Nanobody edits against a ribonuclease P protein

The target is the ribonuclease P protein component from Proteinivorax: MANFLPLKKDSEFRHIYKVGFSKATKHLVVYCIKNDDNNRLPRIGFVASKKIGNAVVRNRYRRLMKEALKTVNEFSGYDLIVLARPRIVKADFKTICKDVNFLLKRQNIFR

The starting nanobody, numbered sequentially along its chain, is: QVQLQESGGGLVQPGGSLRLSCAASGTDFDVDKMGWYRQAPGKERELVASIVRLGVTKYAESVEGRFTISRDNVKNTLYLQMNSLKPEDTAMYYCRDVFDESWGQGTQVTVSS

Folding the sequences together gives this model.
């Protein structure tokens, strides 16, 4: 299972948004950037749309996306932002896992 | 669900300015990546500018320094301020969510010398 650290600073998010690659499903978006250092843990940010619901609901989907990402093979060398779109509330965990795997594969992250 | 209405196009002389607007109901600008595209006659649509969460913007090289993308999250409106217009900027301009496949009617910008 993949180990990773959180993105913390707004500047780290802004950099990935500015120069990173992105792909989406109707439920979520993955932004990624190659960090070129396979010896450090990936740094991952989880973001949820305010339209998803209140803080409890948003925290639930952030956690579901985090758990889905842990089911993916190791993706060292990349930093990611995983972002829930409002329609994610119509998806179960199996679908979220499928979407995460699909988006990482489409961006050649998945090994 | 998402409904996009572009406006603000017109005829302008080289060196002039226009401000395009896009009423974008059904979007969440806090998470959606929004963009302006243009299509000149006989050419493919190209991304001109985009804006995403935290206000991060990108521009096509041909317009950087001259165009400014912005948004109003309260009015749910996307803007494109176009300055120092050139005849090469003549095109139909469209706004959209970059990840969606639907397009609006567009708004025509004509820069005549």
């Amino acid at each position: 299972m993949a180990n990773f650290l959180p993105l913390k600073k707004d500047s780290e998010f802004r950099h990935i948004y500015k120069v990173g690659f992105s792909k989406a499903t109707k439920h979520l978006v993955v932004y990624c950037i190659k960090n070129d250092d396979n010896n450090r843990l990936p740094r991952i940010g989880f973001v949820a749309s305010k339209k998803i619901g209140n803080a409890v609901v948003r925290n639930r989907y952030r956690r579901l996306m985090k758990e889905a990402l842990k089911t993916v093979n190791e993706f060292s060398g990349y930093d990611l932002i995983v972002l829930a779109r409002p329609r994610i509330v119509k998806a179960d965990f199996k679908t979220i896992c499928k979407d995460v795997n699909f988006l990482l594969k489409r961006q050649n992250i998945f090994r | 669900q998402v409904q996009l209405q572009e406006s603000g196009g017109g005829l302008v002389q080289p060196g002039g300015s226009l401000r395009l607007s896009c009423a974008a109901s059904g979007t969440d600008f806090d998470v959606d990546k929004m963009g302006w595209y243009r299509q000149a006659p006989g050419k493919e649509r190209e991304l001109v500018a985009s804006i995403v969460r935290l206000g991060v913007t990108k521009y096509a090289e041909s317009v950087e320094g001259r165009f400014t993308i912005s948004r109003d999250n309260v009015k749910n409106t996307l803007y494109l301020q176009m300055n120092s217009l050139k005849p090469e900027d003549t095109a139909m301009y469209y706004c959209r969510d970059v990840f969606d496949e639907s397009w609006g009617q567009g708004t025509q910008v004509t820069v005549s010398s």

All structures and binding effects here come from computation, and none has been measured.

The first design carries V31S in CDR1, and predicted binding stays about the same. Neither the binder's valine nor the serine replacing it makes a steady contact with the target, so there is presumably little to lose. The starting sequence remains the parent, the design on which the next edits are made.

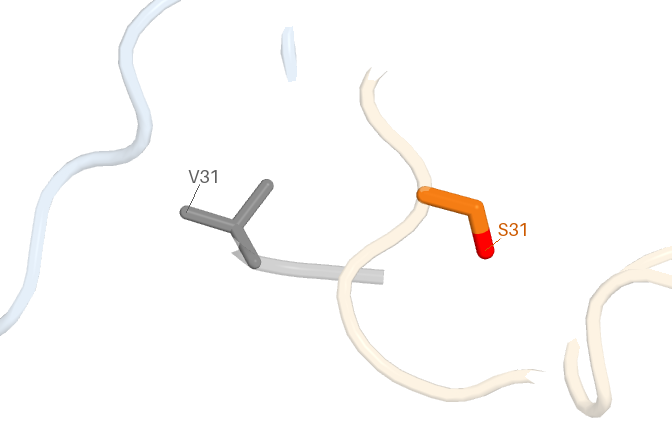
V31S with the old binder laid onto the new pose and no target residue near enough to draw; close-ups show old side chains in gray, new ones in orange and target residues in blue. Each close-up shows one of several predicted models, with close polar atoms joined by dashes; only those that persist from model to model count as bonds in the text.

Introduced into the binder, D28T/L54H greatly weakens predicted affinity. In the parent, Asp28 rests against target Lys51, while Leu54 in CDR2 lies against target Arg14 and Tyr17 and hydrogen-bonds to Arg14 through its backbone. The variant has no reliable pose. Polar histidine may suit that patch less well than leucine, but either edit could be responsible.

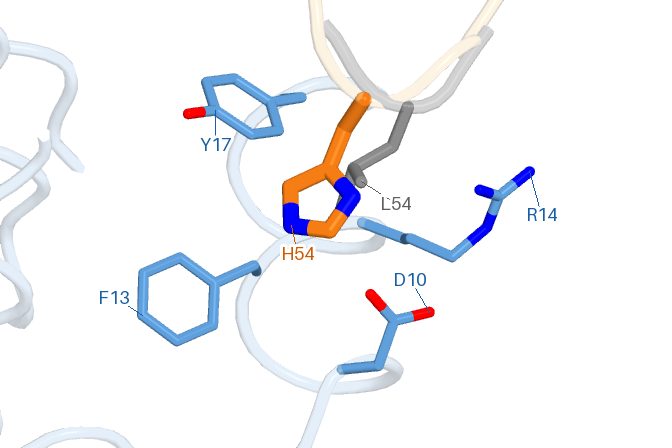
L54H beside target Asp10, Phe13, Arg14 and Tyr17.

If D28Y/F99E is tested, it should fall far behind the parent. Again the binder cannot be placed with confidence. The parent's Phe99, in CDR3, covers target Ser22, Lys23, Ala24 and Val29, and a charged glutamate would plausibly be costly on this partly nonpolar surface. The bulky tyrosine replacing Asp28 may also contribute.

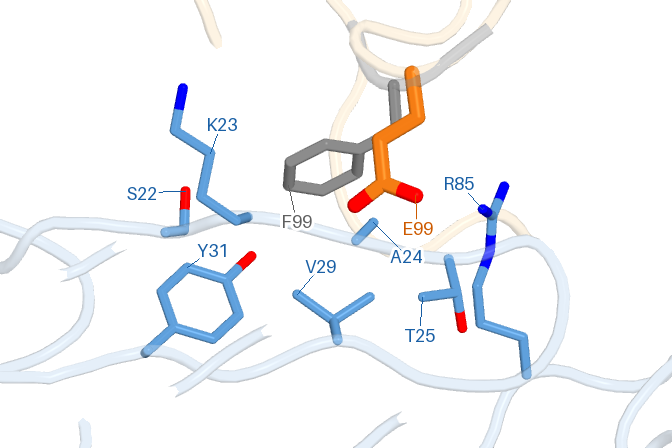
F99E laid onto the parent's pose, near target Ser22, Ala24, Val29 and Tyr31.

D30E is predicted to stabilize the complex. The binder's Asp30 only grazes target Lys50, whereas Glu30 hydrogen-bonds to that residue's backbone, probably because its extra methylene gives it the reach. Binder Arg53 also gains a hydrogen bond to target Tyr17. This design becomes the parent.

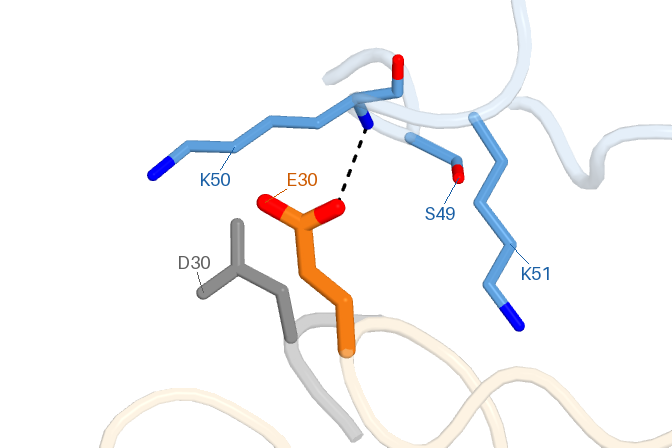
D30E beside target Ser49, Lys50 and Lys51.

With that parent as the baseline, V56T/K58R sharply lowers predicted affinity. The parent's Val56 nestles against target Arg14, Tyr17 and Lys18, and its Lys58 lies along Lys18 and hydrogen-bonds to that residue's backbone. No dependable pose emerges for the variant. Threonine keeps valine's shape but swaps a methyl for a hydroxyl, which could be unfavorable among these chains and rings.

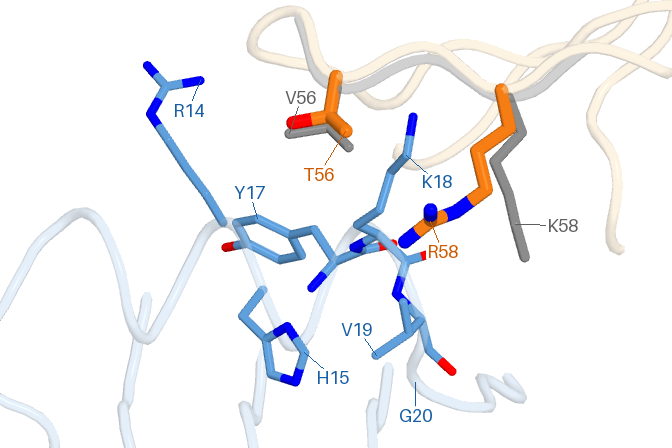
V56T/K58R laid onto the parent's pose, near target Arg14, Tyr17, Lys18 and Val19.

For K58R/D100N, predicted binding moves upward. Binder Arg58 keeps both kinds of contact that lysine made with target Lys18, and Asn100 hydrogen-bonds to target Arg85, which Asp100 hardly reached. The gain cannot be divided between the edits, but the tolerance of arginine suggests that V56T caused the previous loss. Both edits pass into the new parent.

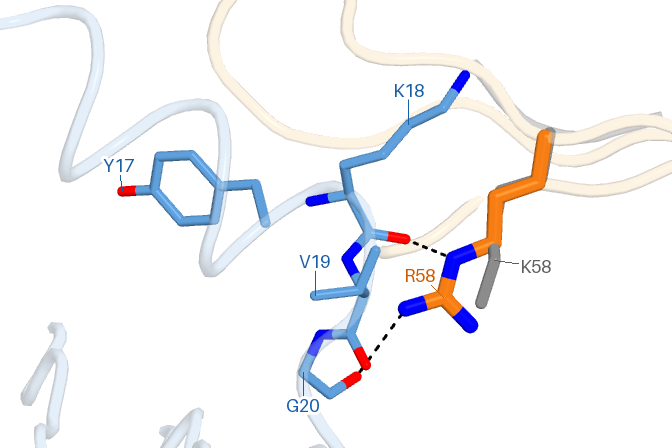
K58R beside target Tyr17, Lys18, Val19 and Gly20.

Introducing R58M/N100D compromises predicted affinity. Binder Met58 still leans on target Lys18 but cannot donate the hydrogen bond to its backbone. Binder Asp100 now forms a salt bridge with target Arg85, and Val31 also meets that arginine. The lost hydrogen bond may matter, and the salt bridge evidently does not rescue the pair.

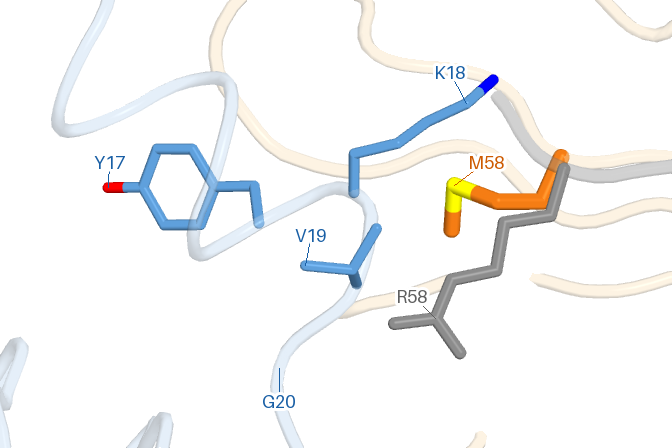
R58M beside target Tyr17, Lys18, Val19 and Gly20.

V31I/V52A/R53Y should come out ahead of the parent. The binder's Val31, by now touching target Ser49 and Leu83, becomes an isoleucine that meets Lys51, Leu83 and Pro86. Where binder Arg53 lay against target Tyr17 and Val47, Tyr53 spans Tyr17, Ser49 and Leu83. The smaller Ala52 largely gives up valine's contact with target Tyr17.

Elsewhere, binder Asp28 trades its contact with target Lys51 for a salt bridge with Arg85, and binder Thr57 loses a backbone hydrogen bond to target Lys18. Better nonpolar coverage around target Leu83 is a reasonable explanation for the gain, though no edit is isolated. All three are carried forward in the new parent.

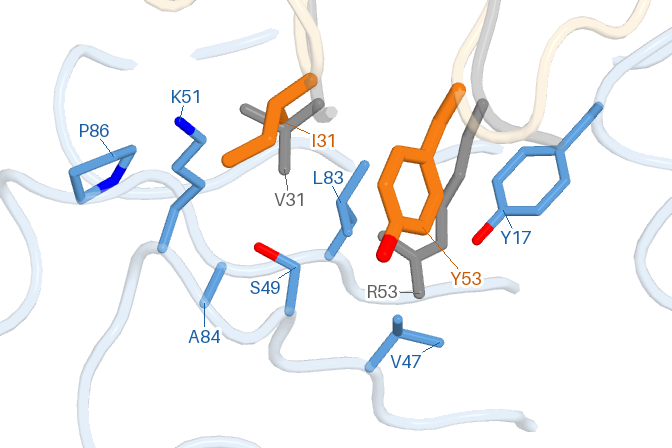
V31I/R53Y among target Tyr17, Ser49, Lys51, Leu83 and Pro86.

D32E/R58E/F99V is predicted to destabilize the complex severely. Binder Glu32 keeps the salt bridge that Asp32 makes with target Arg85, and Glu58 settles against target Lys18, which Arg58 now only brushes. However, Val99 reaches only target Val29, where phenylalanine covered Ser22, Ala24, Val29 and Tyr31, and binder Ile31 loses its contacts. The lost packing probably outweighs new polar bonds from binder Glu30 and Lys33.

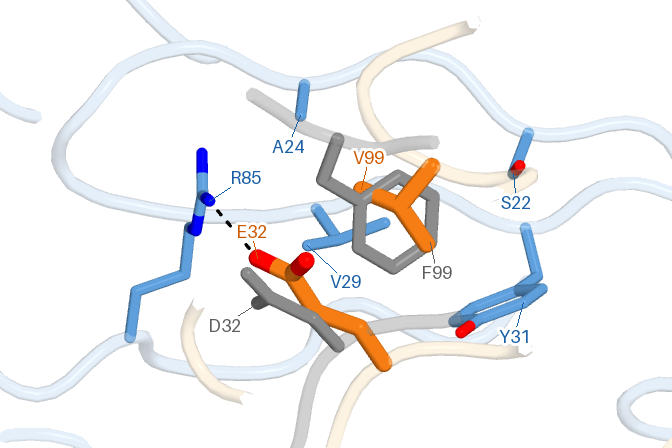
F99V/D32E near target Ser22, Ala24, Val29, Tyr31 and Arg85.

Relative to the parent, D32P/L54Q/R58P greatly lowers predicted affinity and leaves no credible pose. The edits remove the charge that pairs with target Arg85, put a polar amide in place of the leucine on target Arg14 and Tyr17, and add prolines that may distort the binder's backbone. Any of these could suffice.

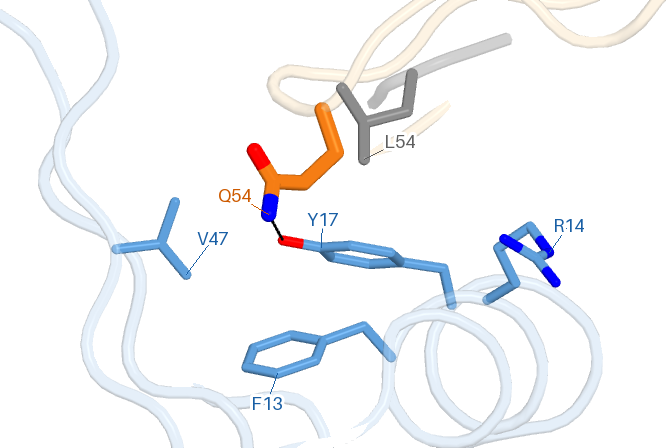
L54Q near target Phe13, Arg14, Tyr17 and Val47.

With K33Y, predicted binding turns steeply downward. The binder's Lys33 hydrogen-bonds to target Ser22 and lies against target Tyr31, whereas Tyr33 makes only glancing contact with Ser22. This single edit suggests that a slender, flexible chain with a polar tip fits here and a rigid ring does not.

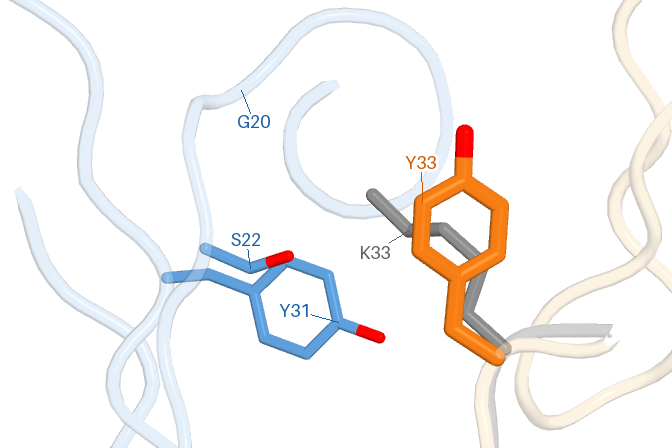
K33Y beside target Gly20, Ser22 and Tyr31.

Placed in the parent, I31V/Y53G/N100D gives a weaker predicted affinity. Binder Val31 retains isoleucine's partners and adds target Arg85. Gly53, with no side chain, loses target Ser49 and Leu83 and scarcely reaches Tyr17, while Asp100 drops the hydrogen bond to target Arg85. The changes at binder positions 53 and 100 therefore seem the likelier causes.

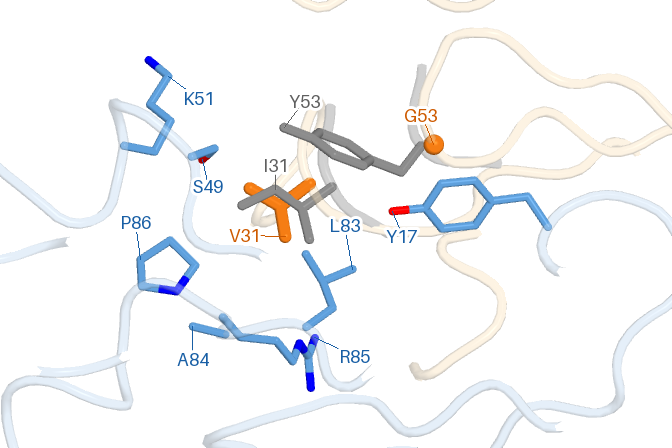
I31V/Y53G among target Tyr17, Ser49, Lys51, Leu83 and Pro86.

Tested alone, D32P should land far behind the parent. No trustworthy pose is found, so this edit is enough to produce the kind of loss seen when it accompanied L54Q/R58P. Proline cannot form the salt bridge with target Arg85, and it also restricts the backbone of CDR1.

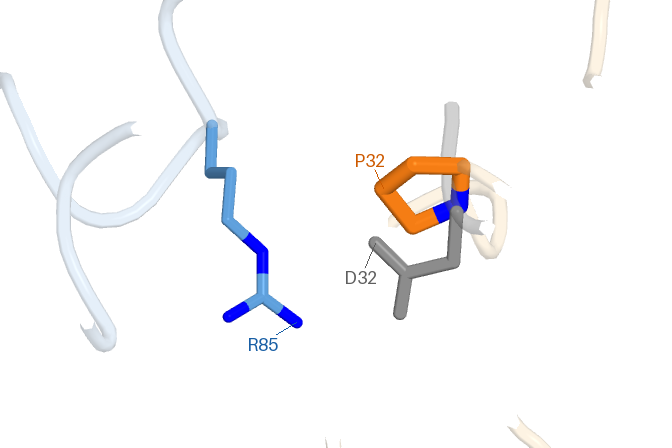
D32P laid onto the parent's pose, beside target Arg85.

I31L/R58L/N100D destabilizes the modelled complex. Binder Leu31 keeps target Pro86 but loses Lys51 and Leu83, Asp100 lets go of target Arg85, and Leu54 slips off target Tyr17. Binder Leu58 gains contact with target Lys18, and Glu30 pairs with target Lys51, apparently without making up the difference.

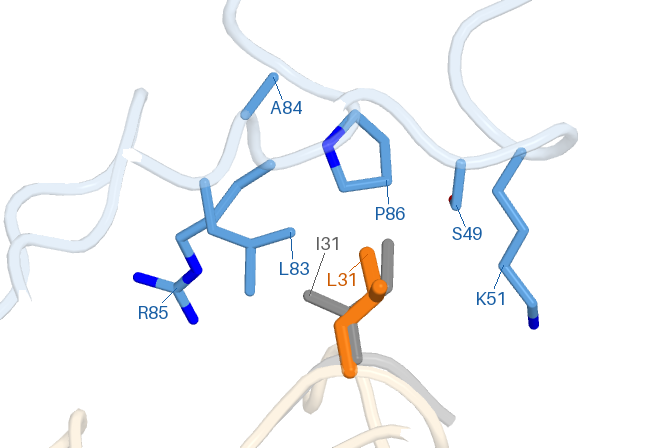
I31L near target Lys51, Leu83, Arg85 and Pro86.

Against the same baseline, I31L/Y53I lowers predicted affinity. Binder Leu31 meets target Lys51 and Pro86 but again misses Leu83, and Ile53 keeps target Tyr17 and Leu83 but lacks tyrosine's contact with Ser49. Both replacements are hydrophobic, so shape probably matters here as well as nonpolar character.

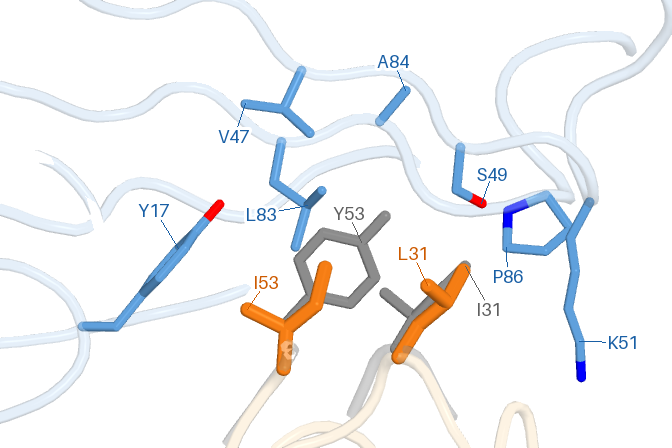
I31L/Y53I among target Tyr17, Ser49, Lys51, Leu83 and Pro86.

For I31F, predicted binding falls a long way. The binder's new ring touches target Ser49, Lys51 and Pro86, but not Leu83. Although binder Glu30 gains a salt bridge with target Lys51, Tyr53 loses target Ser49, Leu54 loses its packing on Arg14, and Asn100 loses its hydrogen bond to Arg85. The ring appears too bulky, unsettling contacts in the other loops.

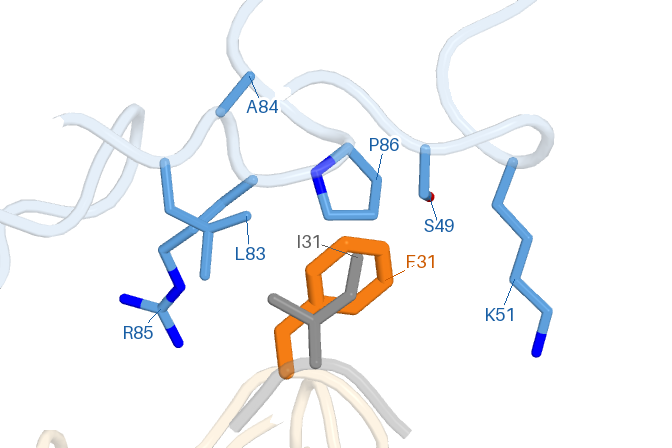
I31F near target Ser49, Lys51, Leu83 and Pro86.

Introduced into the binder, D32M reduces predicted affinity. Met32 rests on target Val29 and Arg85 but cannot form a salt bridge. Binder Ile31 shifts from target Lys51 and Pro86 toward Val29, Tyr31 and Arg85, and binder Lys33 loses its hydrogen bond to target Ser22. The aspartate may thus help position the loop as well as supply charge. The loss is milder than with proline, which fits an added backbone penalty there.

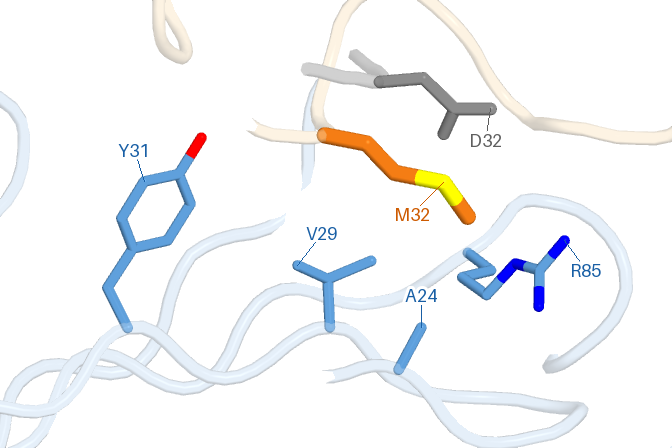
D32M near target Ala24, Val29, Tyr31 and Arg85.

I31P/F99L/E101D should finish well behind the parent, by a large margin. The variant has no convincing pose. It alters binder Ile31 and Phe99, both well packed, along with Glu101, which only skims target Arg106. The first two edits are the more plausible causes, though their effects cannot be separated.

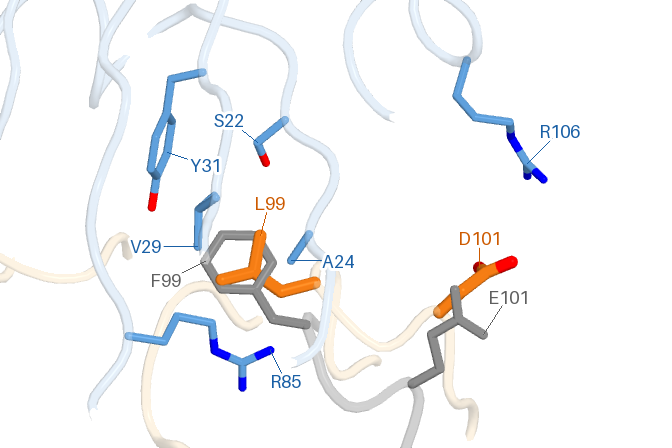
F99L/E101D near target Ser22, Ala24, Val29, Tyr31 and Arg106.

R58I/F99T is predicted to make the complex less stable. Binder Ile58, like arginine, hardly engages target Lys18. Thr99 hydrogen-bonds to target Ser22 and touches Lys23, Ala24 and Val29, but lacks phenylalanine's contact with target Tyr31. Binder Ile31 again moves away from target Lys51 and Pro86, and Asp28 also leaves Pro86. A small polar residue seems an incomplete substitute for the ring.

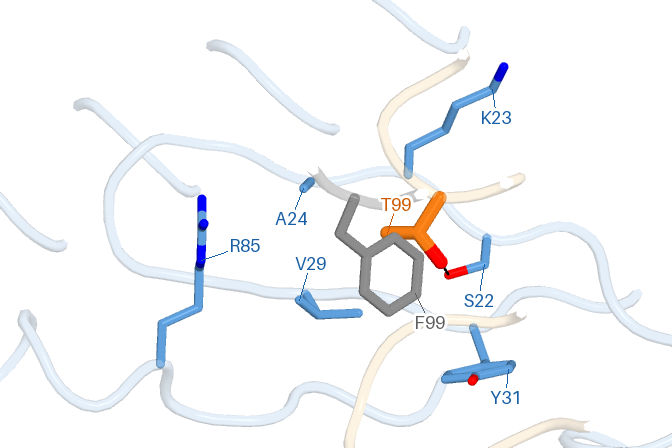
F99T near target Ser22, Lys23, Ala24, Val29 and Tyr31.

The best design overall carries D30E/V31I/V52A/R53Y/K58R/D100N. It has a confidently modelled interface and is predicted to bind far better than the starting nanobody. Its sequence is: QVQLQESGGGLVQPGGSLRLSCAASGTDFEIDKMGWYRQAPGKERELVASIAYLGVTRYAESVEGRFTISRDNVKNTLYLQMNSLKPEDTAMYYCRDVFNESWGQGTQVTVSS

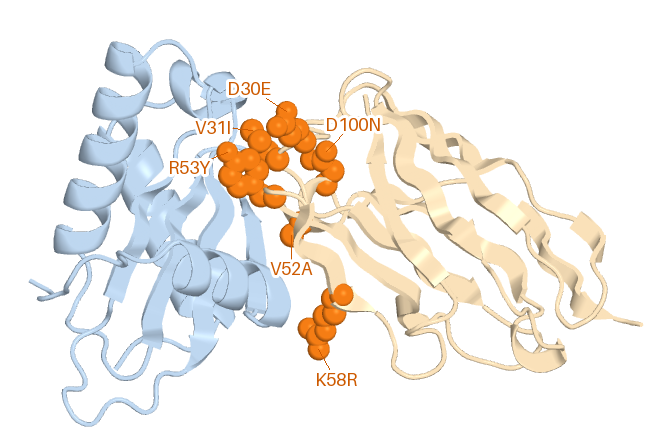
The final complex, with the target in pale blue, the binder in pale orange and side chains that differ from the start as orange spheres.

The predictions favor a binder with closely fitted nonpolar side chains: isoleucine at 31 against target Lys51, Leu83 and Pro86, tyrosine at 53 across Tyr17, Ser49 and Leu83, leucine at 54 and valine at 56 against Arg14 and Tyr17, and phenylalanine at 99 over Ser22, Ala24, Val29 and Tyr31. Around target Arg85 they favor aspartates at binder positions 28 and 32 and asparagine at 100, with lysine at 33 reaching target Ser22. Glutamate at 30 also helps, though it is not among the final pose's main contacts.

The clearest things to avoid, each shown by a single edit, are phenylalanine at binder position 31, proline or methionine at 32, and tyrosine at 33. With less certainty, because the edits came in groups, the predictions also discourage polar replacements at 54 and 56, smaller side chains at 53 and 99, and extra salt bridges that come at the expense of packing.